# Mutations in a nanobody designed against UPF0235 protein E2O90_11730

Target, UPF0235 protein E2O90_11730 from Alphaproteobacteria: MAPPRSVSVSARVTGDGKCVLVPVRLTPKAGRNRIVGVRADADGTRRLAVSVTAVAEDGKANGALIALLAKTWKLPKSAIAITAGAKARSKTVRVAGDPAQILQRVHRHGCQA

Starting nanobody, numbered sequentially along the chain: QVQLQESGGGLVQAGGSLRLSCAASGSYFSFVIYTWYRQAPGKQREWVATMIPSGESFYASSVEGRFTLSRDNAKNTVYLQMNSLKPEDTAVYYCNLVKHITPYWGQGTQVTVSS

The predicted pose of the binder on its target:
Amino acid sequence: MAPPRSVSVSARVTGDGKCVLVPVRLTPKAGRNRIVGVRADADGTRRLAVSVTAVAEDGKANGALIALLAKTWKLPKSAIAITAGAKARSKTVRVAGDPAQILQRVHRHGCQA
Amino acid sequence: QVQLQESGGGLVQAGGSLRLSCAASGSYFSFVIYTWYRQAPGKQREWVATMIPSGESFYASSVEGRFTLSRDNAKNTVYLQMNSLKPEDTAVYYCNLVKHITPYWGQGTQVTVSS
């Protein structure tokens, strides 16, 4: 079976249609800040894999994650919040805005040929 | 330039079905994102469904399970199959296509669901 040319993130749109929940896997203390791609967890959740140079202490890696996503997606930091897994590598990020625009941004990072 | 033409709207009784089409004219398209929005009179435009380039689709909770996106790449056309229609689905439905960073919009097609 040939691998797909792009892989989707297990994102979900909130019931009010105003936010997208984005599963993320964060790697702190990496060599550079970047969105790595999409990785499946053991439970089948396809997570946006992100690395940051910041250490995990005192929320520094979480802050760097939000800053990187905001810059990459051209959204204000206030639109982006970690709503689950703040102390874990596997997190849920809530992104406020138009779901079509958010889904477009989530799926355009480096994986589009 | 890309021009979008929606079709397939109309009047239908609650519980019925319609299939909307959004045909894109112009050059061959790859790596595009298709979205349907809808707008009822006096209300703000509402996101309905999006198909990303992989073919995977995402739906508003109000339509999930009832609406299905599909596409025919040879015809540069995306379809919205709308089943189990409700009066609350009454709206003008707009097709949106994003190629790279450039959005294109259709002029809309009216869907009216009577009780």

All structures and binding effects described here are computed rather than measured.

## S to L at position 54, F to I at position 58

In simulations, this candidate binds less favorably than the reference, here the starting design. Both mutations lie in the binder's CDR2. F58 rests against L103 and H107 on a target helix, whereas the smaller I58 reaches only L103. L54 meets target R5 instead of S6, the pose shifts, and binder E56 loses its hydrogen bond to target S8.

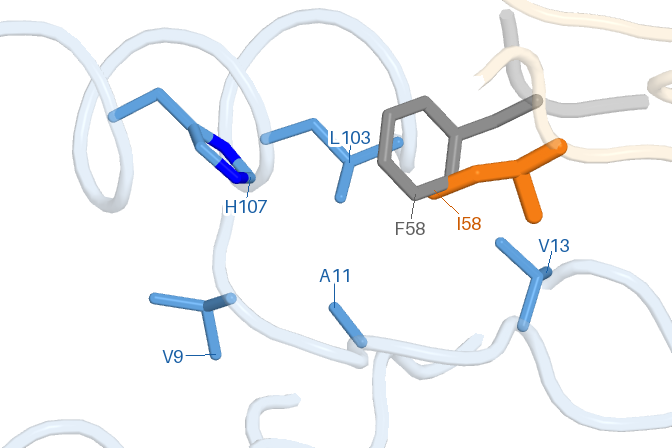
F to I at position 58 near target L103 and H107, with the old side chain gray, the new one orange and target residues blue. Each close-up shows one of several predicted models, with close polar atoms joined by dashes; the description keeps to bonds found in a majority of the models.

## E to S at position 56, F to Y at position 58

This candidate is predicted to outperform the reference, and replaces it. Y58 keeps the ring contacts with target L103 and H107, adds one with A11, and hydrogen bonds to H107 and the backbone of V9. Its hydroxyl plausibly lets one side chain link the target's helix and loop. S56 gives up the glutamate's salt bridge to target R46 but still bonds to S8. The backbone of binder H100 also gains a bond to target Q104.

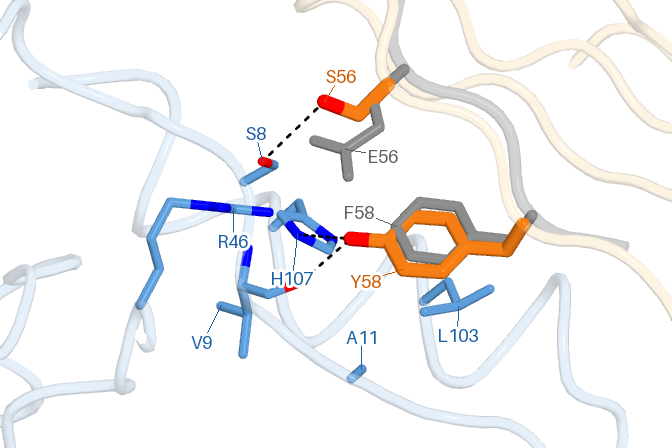
F to Y at position 58 and E to S at position 56, with target S8, V9, A11, R46, L103 and H107.

## I to F at position 52, I to D at position 101

With these mutations, predicted binding is lower. In CDR2, F52 trades the isoleucine's contact with target S8 for L103 and Q104, keeping H107. In CDR3, D101 gains a hydrogen bond to target Q104 and a salt bridge to R108. However, binder Y58 loses its hold on H107, and the H100 backbone bond disappears. The added ring may crowd the tyrosine.

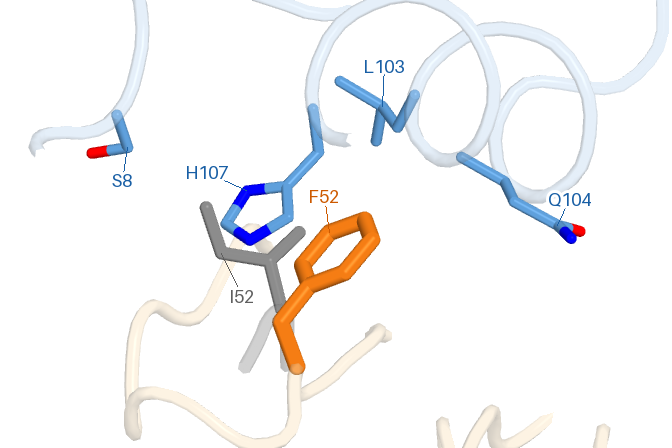
I to F at position 52, with target S8, L103, Q104 and H107.

## I to T at position 33, V to L at position 98, H to G at position 100

The model indicates that these mutations strengthen the interface, and the candidate becomes the reference. In CDR1, T33 replaces a nonpolar contact with a hydrogen bond to the amide of target Q104. In CDR3, V98 only grazes Q104, while the longer L98 lies against target A100, Q101 and Q104. G100 keeps the backbone bond to Q104, which needs no side chain, and binder I52 gains contact with target L103. A closer fit around the helix probably explains the gain, though no mutation can be credited alone.

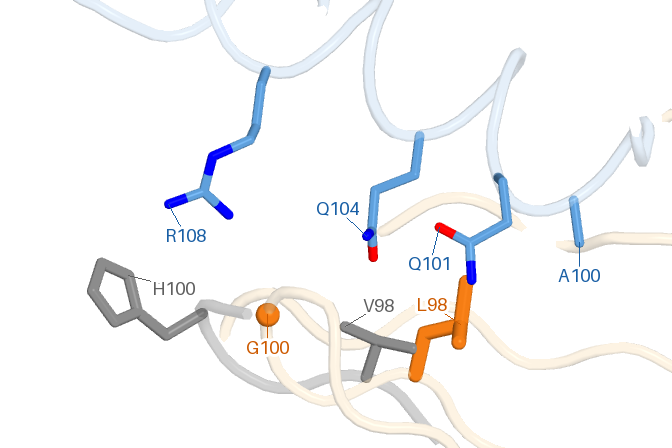
V to L at position 98 and H to G at position 100, with target A100, Q101, Q104 and R108.

## I to D at position 101, P to R at position 103

According to the model, this pair likely has no effect on binding, so the reference stands. Two CDR3 positions with little or no contact acquire salt bridges, D101 to target R105 and R103 to target D98, while binder L98 loses target A100. Exposed charge pairs often yield little because water competes for them, which may apply here.

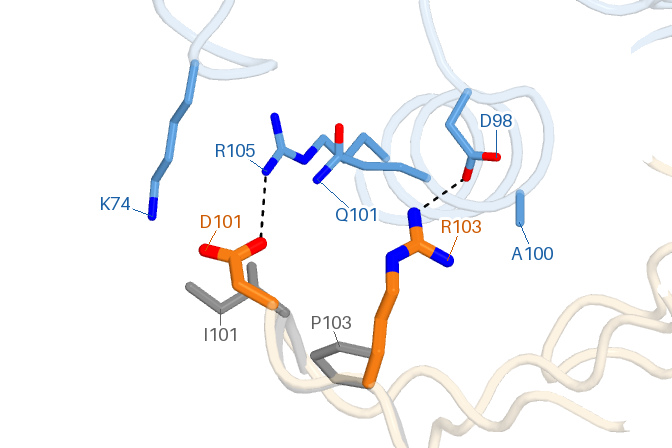
I to D at position 101 and P to R at position 103, with target D98, Q101 and R105.

## S to I at position 56, P to R at position 103

When these mutations enter the reference, predicted binding declines. R103 again pairs with target D98, but I56 cannot hydrogen bond to target S8 and merely brushes it and H107. Binder Y58 loses V9, A11 and its ring contact with H107, despite small gains elsewhere. Since R103 is tolerated in the previous candidate, I56 is the likelier cause.

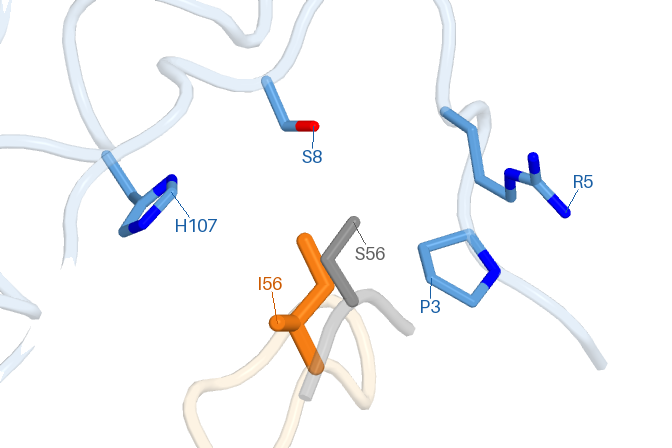
S to I at position 56, with target S8 and H107.

## T to M at position 35, S to R at position 54, Y to H at position 58

In simulations, this candidate binds far less favorably, and no reliable pose emerges. In the reference, T35 of CDR1 sits against target A100, where methionine may not fit, and histidine is shorter than Y58. Position 54 previously has no stable contact. Without a pose, the cause remains uncertain.

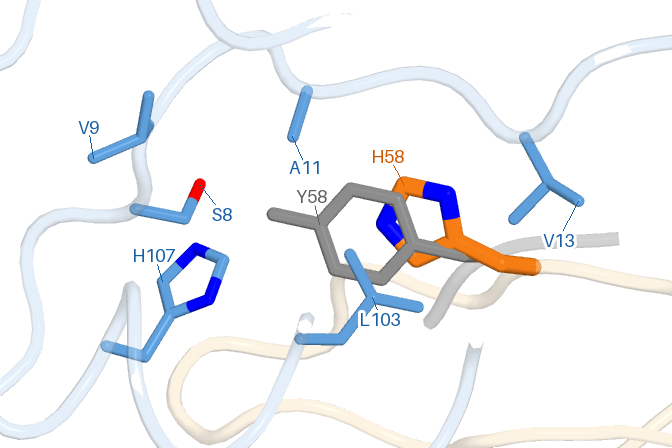
Y to H at position 58, with target V9, A11, L103 and H107.

## F to H at position 31, I to L at position 52, Y to Q at position 58

This candidate is predicted to underperform the reference. Q58 leaves the target helix to bond with the loop backbone at A11 and V13. L52 keeps target L103 but loses H107, and H31 in CDR1 only skims Q104. The pose shifts and binder S56 releases target S8. New loop contacts apparently cannot replace those of the tyrosine.

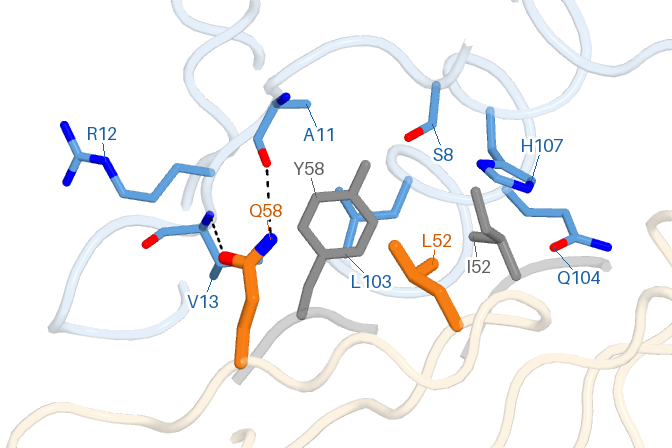
Y to Q at position 58 and I to L at position 52, with target A11, V13, L103 and H107.

## T to S at position 50, S to D at position 54, Y to S at position 58

For this trio, predicted binding is about level, and the reference is retained. The binder adopts a different pose, in which S58 bonds to the backbone of target V13 and D54 forms a salt bridge with R46. In CDR2, S50 keeps only a faint contact with target L103, and brushes V13. This alternative arrangement seems to offset the missing tyrosine.

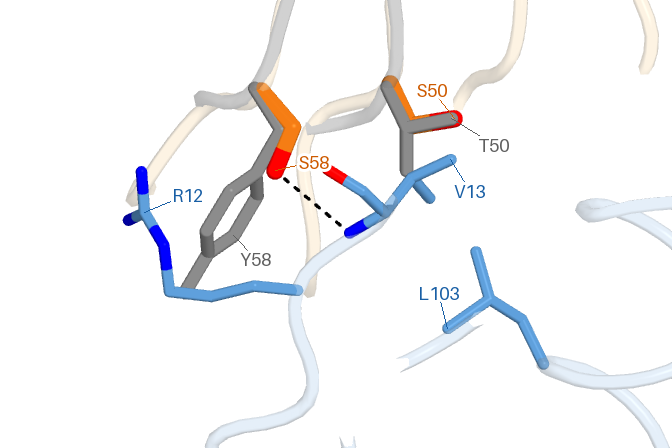
Y to S at position 58 and T to S at position 50 near target V13 and L103, with the old binder laid onto the new pose.

## T to K at position 50, I to V at position 52, Y to M at position 58

The model indicates that these mutations greatly weaken the interface, and it finds no dependable pose. All three original residues touch target L103. Lysine would bring a charge to this nonpolar patch, while valine and methionine would probably cover it less well.

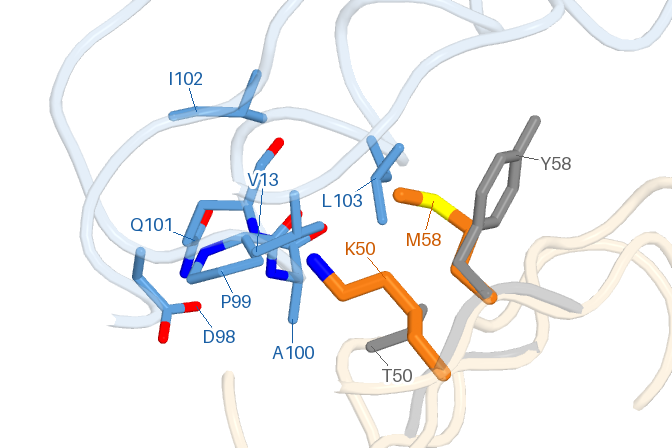
Y to M at position 58 and T to K at position 50 near target V13 and L103, with the candidate laid onto the reference pose.

## T to V at position 35, T to W at position 50, Y to V at position 58

According to the model, this combination likely diminishes binding severely, again without a trustworthy pose. Tryptophan may be too large where T50 meets target L103, and valine lacks the reach and hydroxyl of Y58. The effect of V35, beside target A100, cannot be separated.

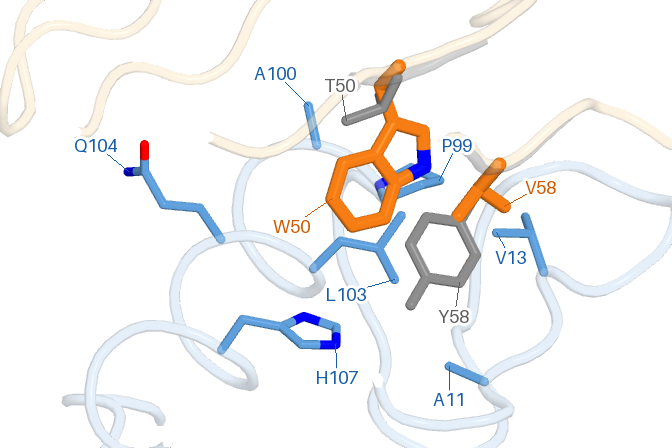
Y to V at position 58 and T to W at position 50 near target A100, L103 and H107, with the candidate laid onto the reference pose.

## S to F at position 54, Y to Q at position 58

With this pair introduced, predicted binding declines. F54 scarcely reaches target S8. Q58 again abandons L103 and H107 for the backbone of A11 and V13, the pose shifts, and binder S56 loses its bond to S8. The recurrence alongside different mutations implicates the glutamine.

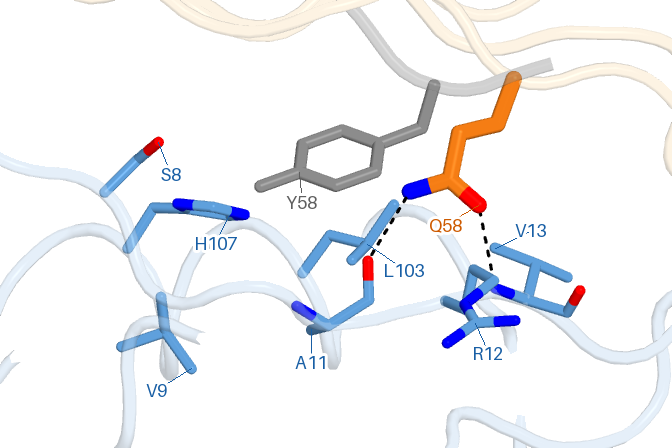
Y to Q at position 58, with target A11, R12, V13, L103 and H107.

## F to N at position 31, I to E at position 52, Y to N at position 58

In simulations, this candidate binds far less favorably, in a different pose. E52 and N58 both leave target L103 and H107, the former grazing V9 and A11, the latter meeting R12 and bonding to the V13 backbone. N31 brushes target R5 and S6. Losing nonpolar cover over the helix is the probable cost.

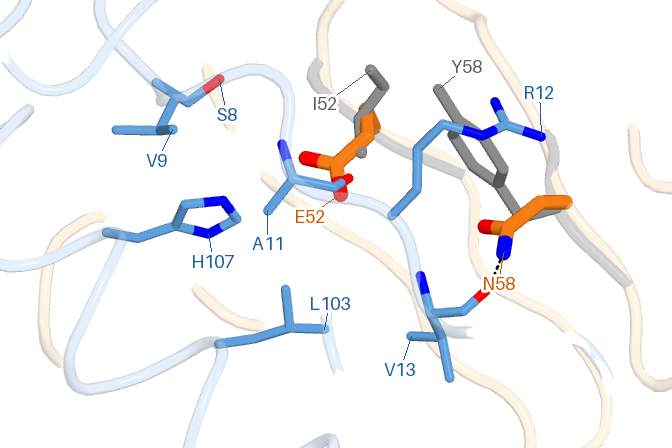
Y to N at position 58 and I to E at position 52 near target V9, V13, L103 and H107, with the old binder laid onto the new pose.

## F to Y at position 31, Y to M at position 58

This candidate is predicted to underperform the reference by a wide margin. Neither residue at position 31 makes stable contact, which points to position 58. M58 still touches target L103 and H107 but loses A11 and the tyrosine's hydrogen bonds, and binder S56 releases S8. A new backbone bond from binder I101 to target Q101 does not compensate. Nonpolar contact alone appears insufficient.

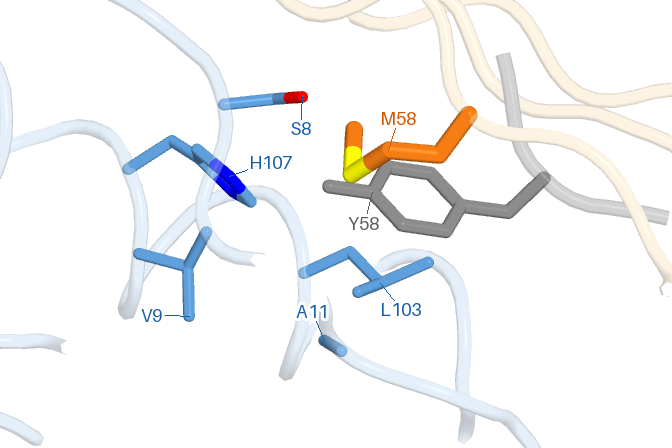
Y to M at position 58, with target S8, V9, A11, L103 and H107.

## F to V at position 29, I to L at position 52, Y to H at position 58

With these mutations, predicted binding is lower. Position 29 in CDR1 stays clear of the target, and L52 keeps L103 and H107 while adding Q104. H58, however, retains only L103, and the bond from binder S56 to target S8 breaks. The shorter ring seems unable to span helix and loop.

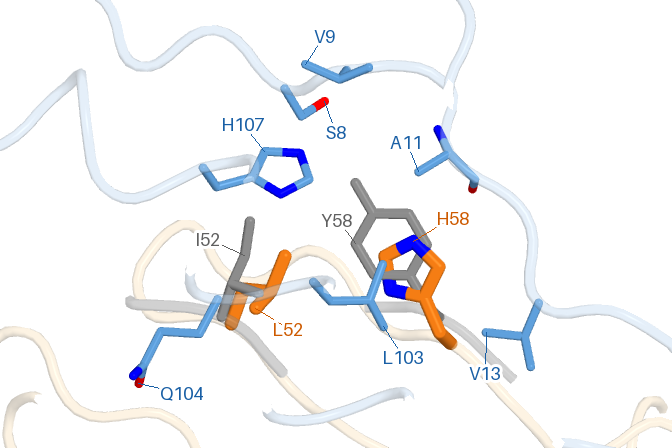
Y to H at position 58 and I to L at position 52, with target S8, L103, Q104 and H107.

## T to S at position 33, I to S at position 52, Y to F at position 58

The model indicates that these mutations weaken the interface. S33 preserves the hydrogen bond to target Q104, but S52 loses L103 and H107. In a shifted pose, F58 touches target V13 and L103 without hydrogen bonding. Both the lost bulk and the lost hydroxyl may contribute.

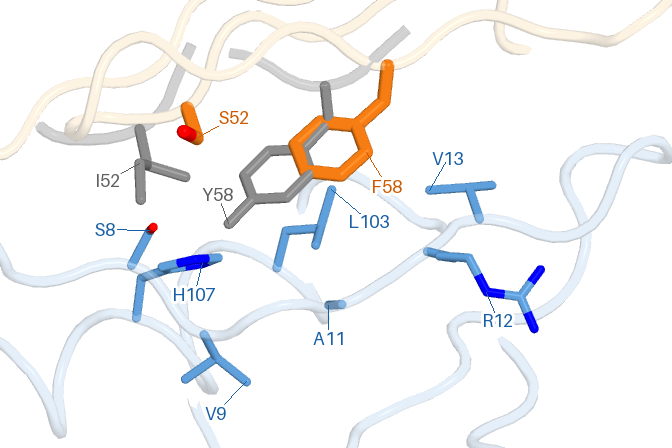
Y to F at position 58 and I to S at position 52, with target V9, V13, L103 and H107.

## F to W at position 31, Y to R at position 58

According to the model, this pair likely diminishes binding sharply. W31 gains contact with target R108. R58 bonds to the backbone of V9 and A11 and touches L103, but loses H107, while binder S56 releases S8. Backbone bonds apparently cannot substitute for the ring, although the contacts do not fully explain the size of the drop.

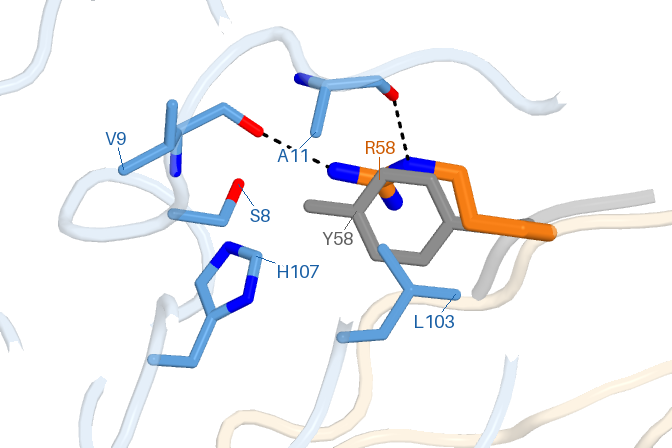
Y to R at position 58, with target S8, V9, A11, L103 and H107.

## The resulting design and the target's preferences

The best design carries I to T at position 33, E to S at position 56, F to Y at position 58, V to L at position 98 and H to G at position 100. It is predicted to bind far better than the starting nanobody, with a confidently modelled interface.

Its sequence is: QVQLQESGGGLVQAGGSLRLSCAASGSYFSFVTYTWYRQAPGKQREWVATMIPSGSSYYASSVEGRFTLSRDNAKNTVYLQMNSLKPEDTAVYYCNLLKGITPYWGQGTQVTVSS

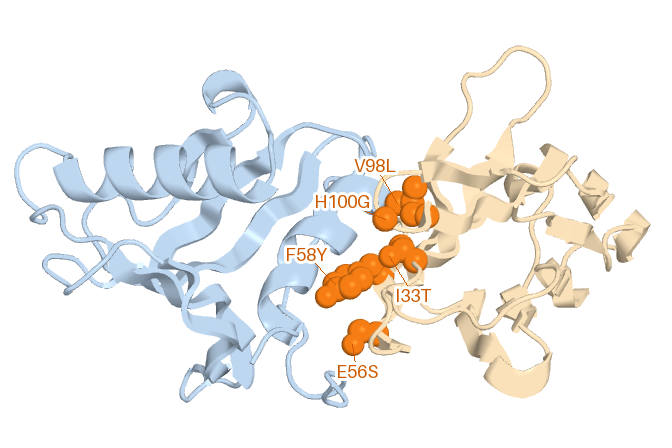
The whole final complex, with the target pale blue, the binder pale orange and side chains that differ from the start as orange spheres.

The predictions favor a binder that covers the target helix from A100 to H107 while holding the loop from S8 to V13. Tyrosine at binder position 58 joins the two, supported by a small hydroxyl side chain at 56 for target S8. Compact T35, T50 and I52 suit target A100 and L103, and leucine at 98 extends the contact along the helix. Target Q104 takes hydrogen bonds from a hydroxyl at binder position 33 and the backbone at 100. Framework Y37 and W47, never varied, engage target D98, and V13 and P99, respectively.

The predictions disfavor replacing Y58: every such candidate falls behind except the one with serine, which only draws level in another pose. They also argue against a nonpolar residue at 56 and, less certainly because mutations come in groups, against bulk or charge at 35, 50 and 52. Extra salt bridges from CDR3 bring no predicted gain.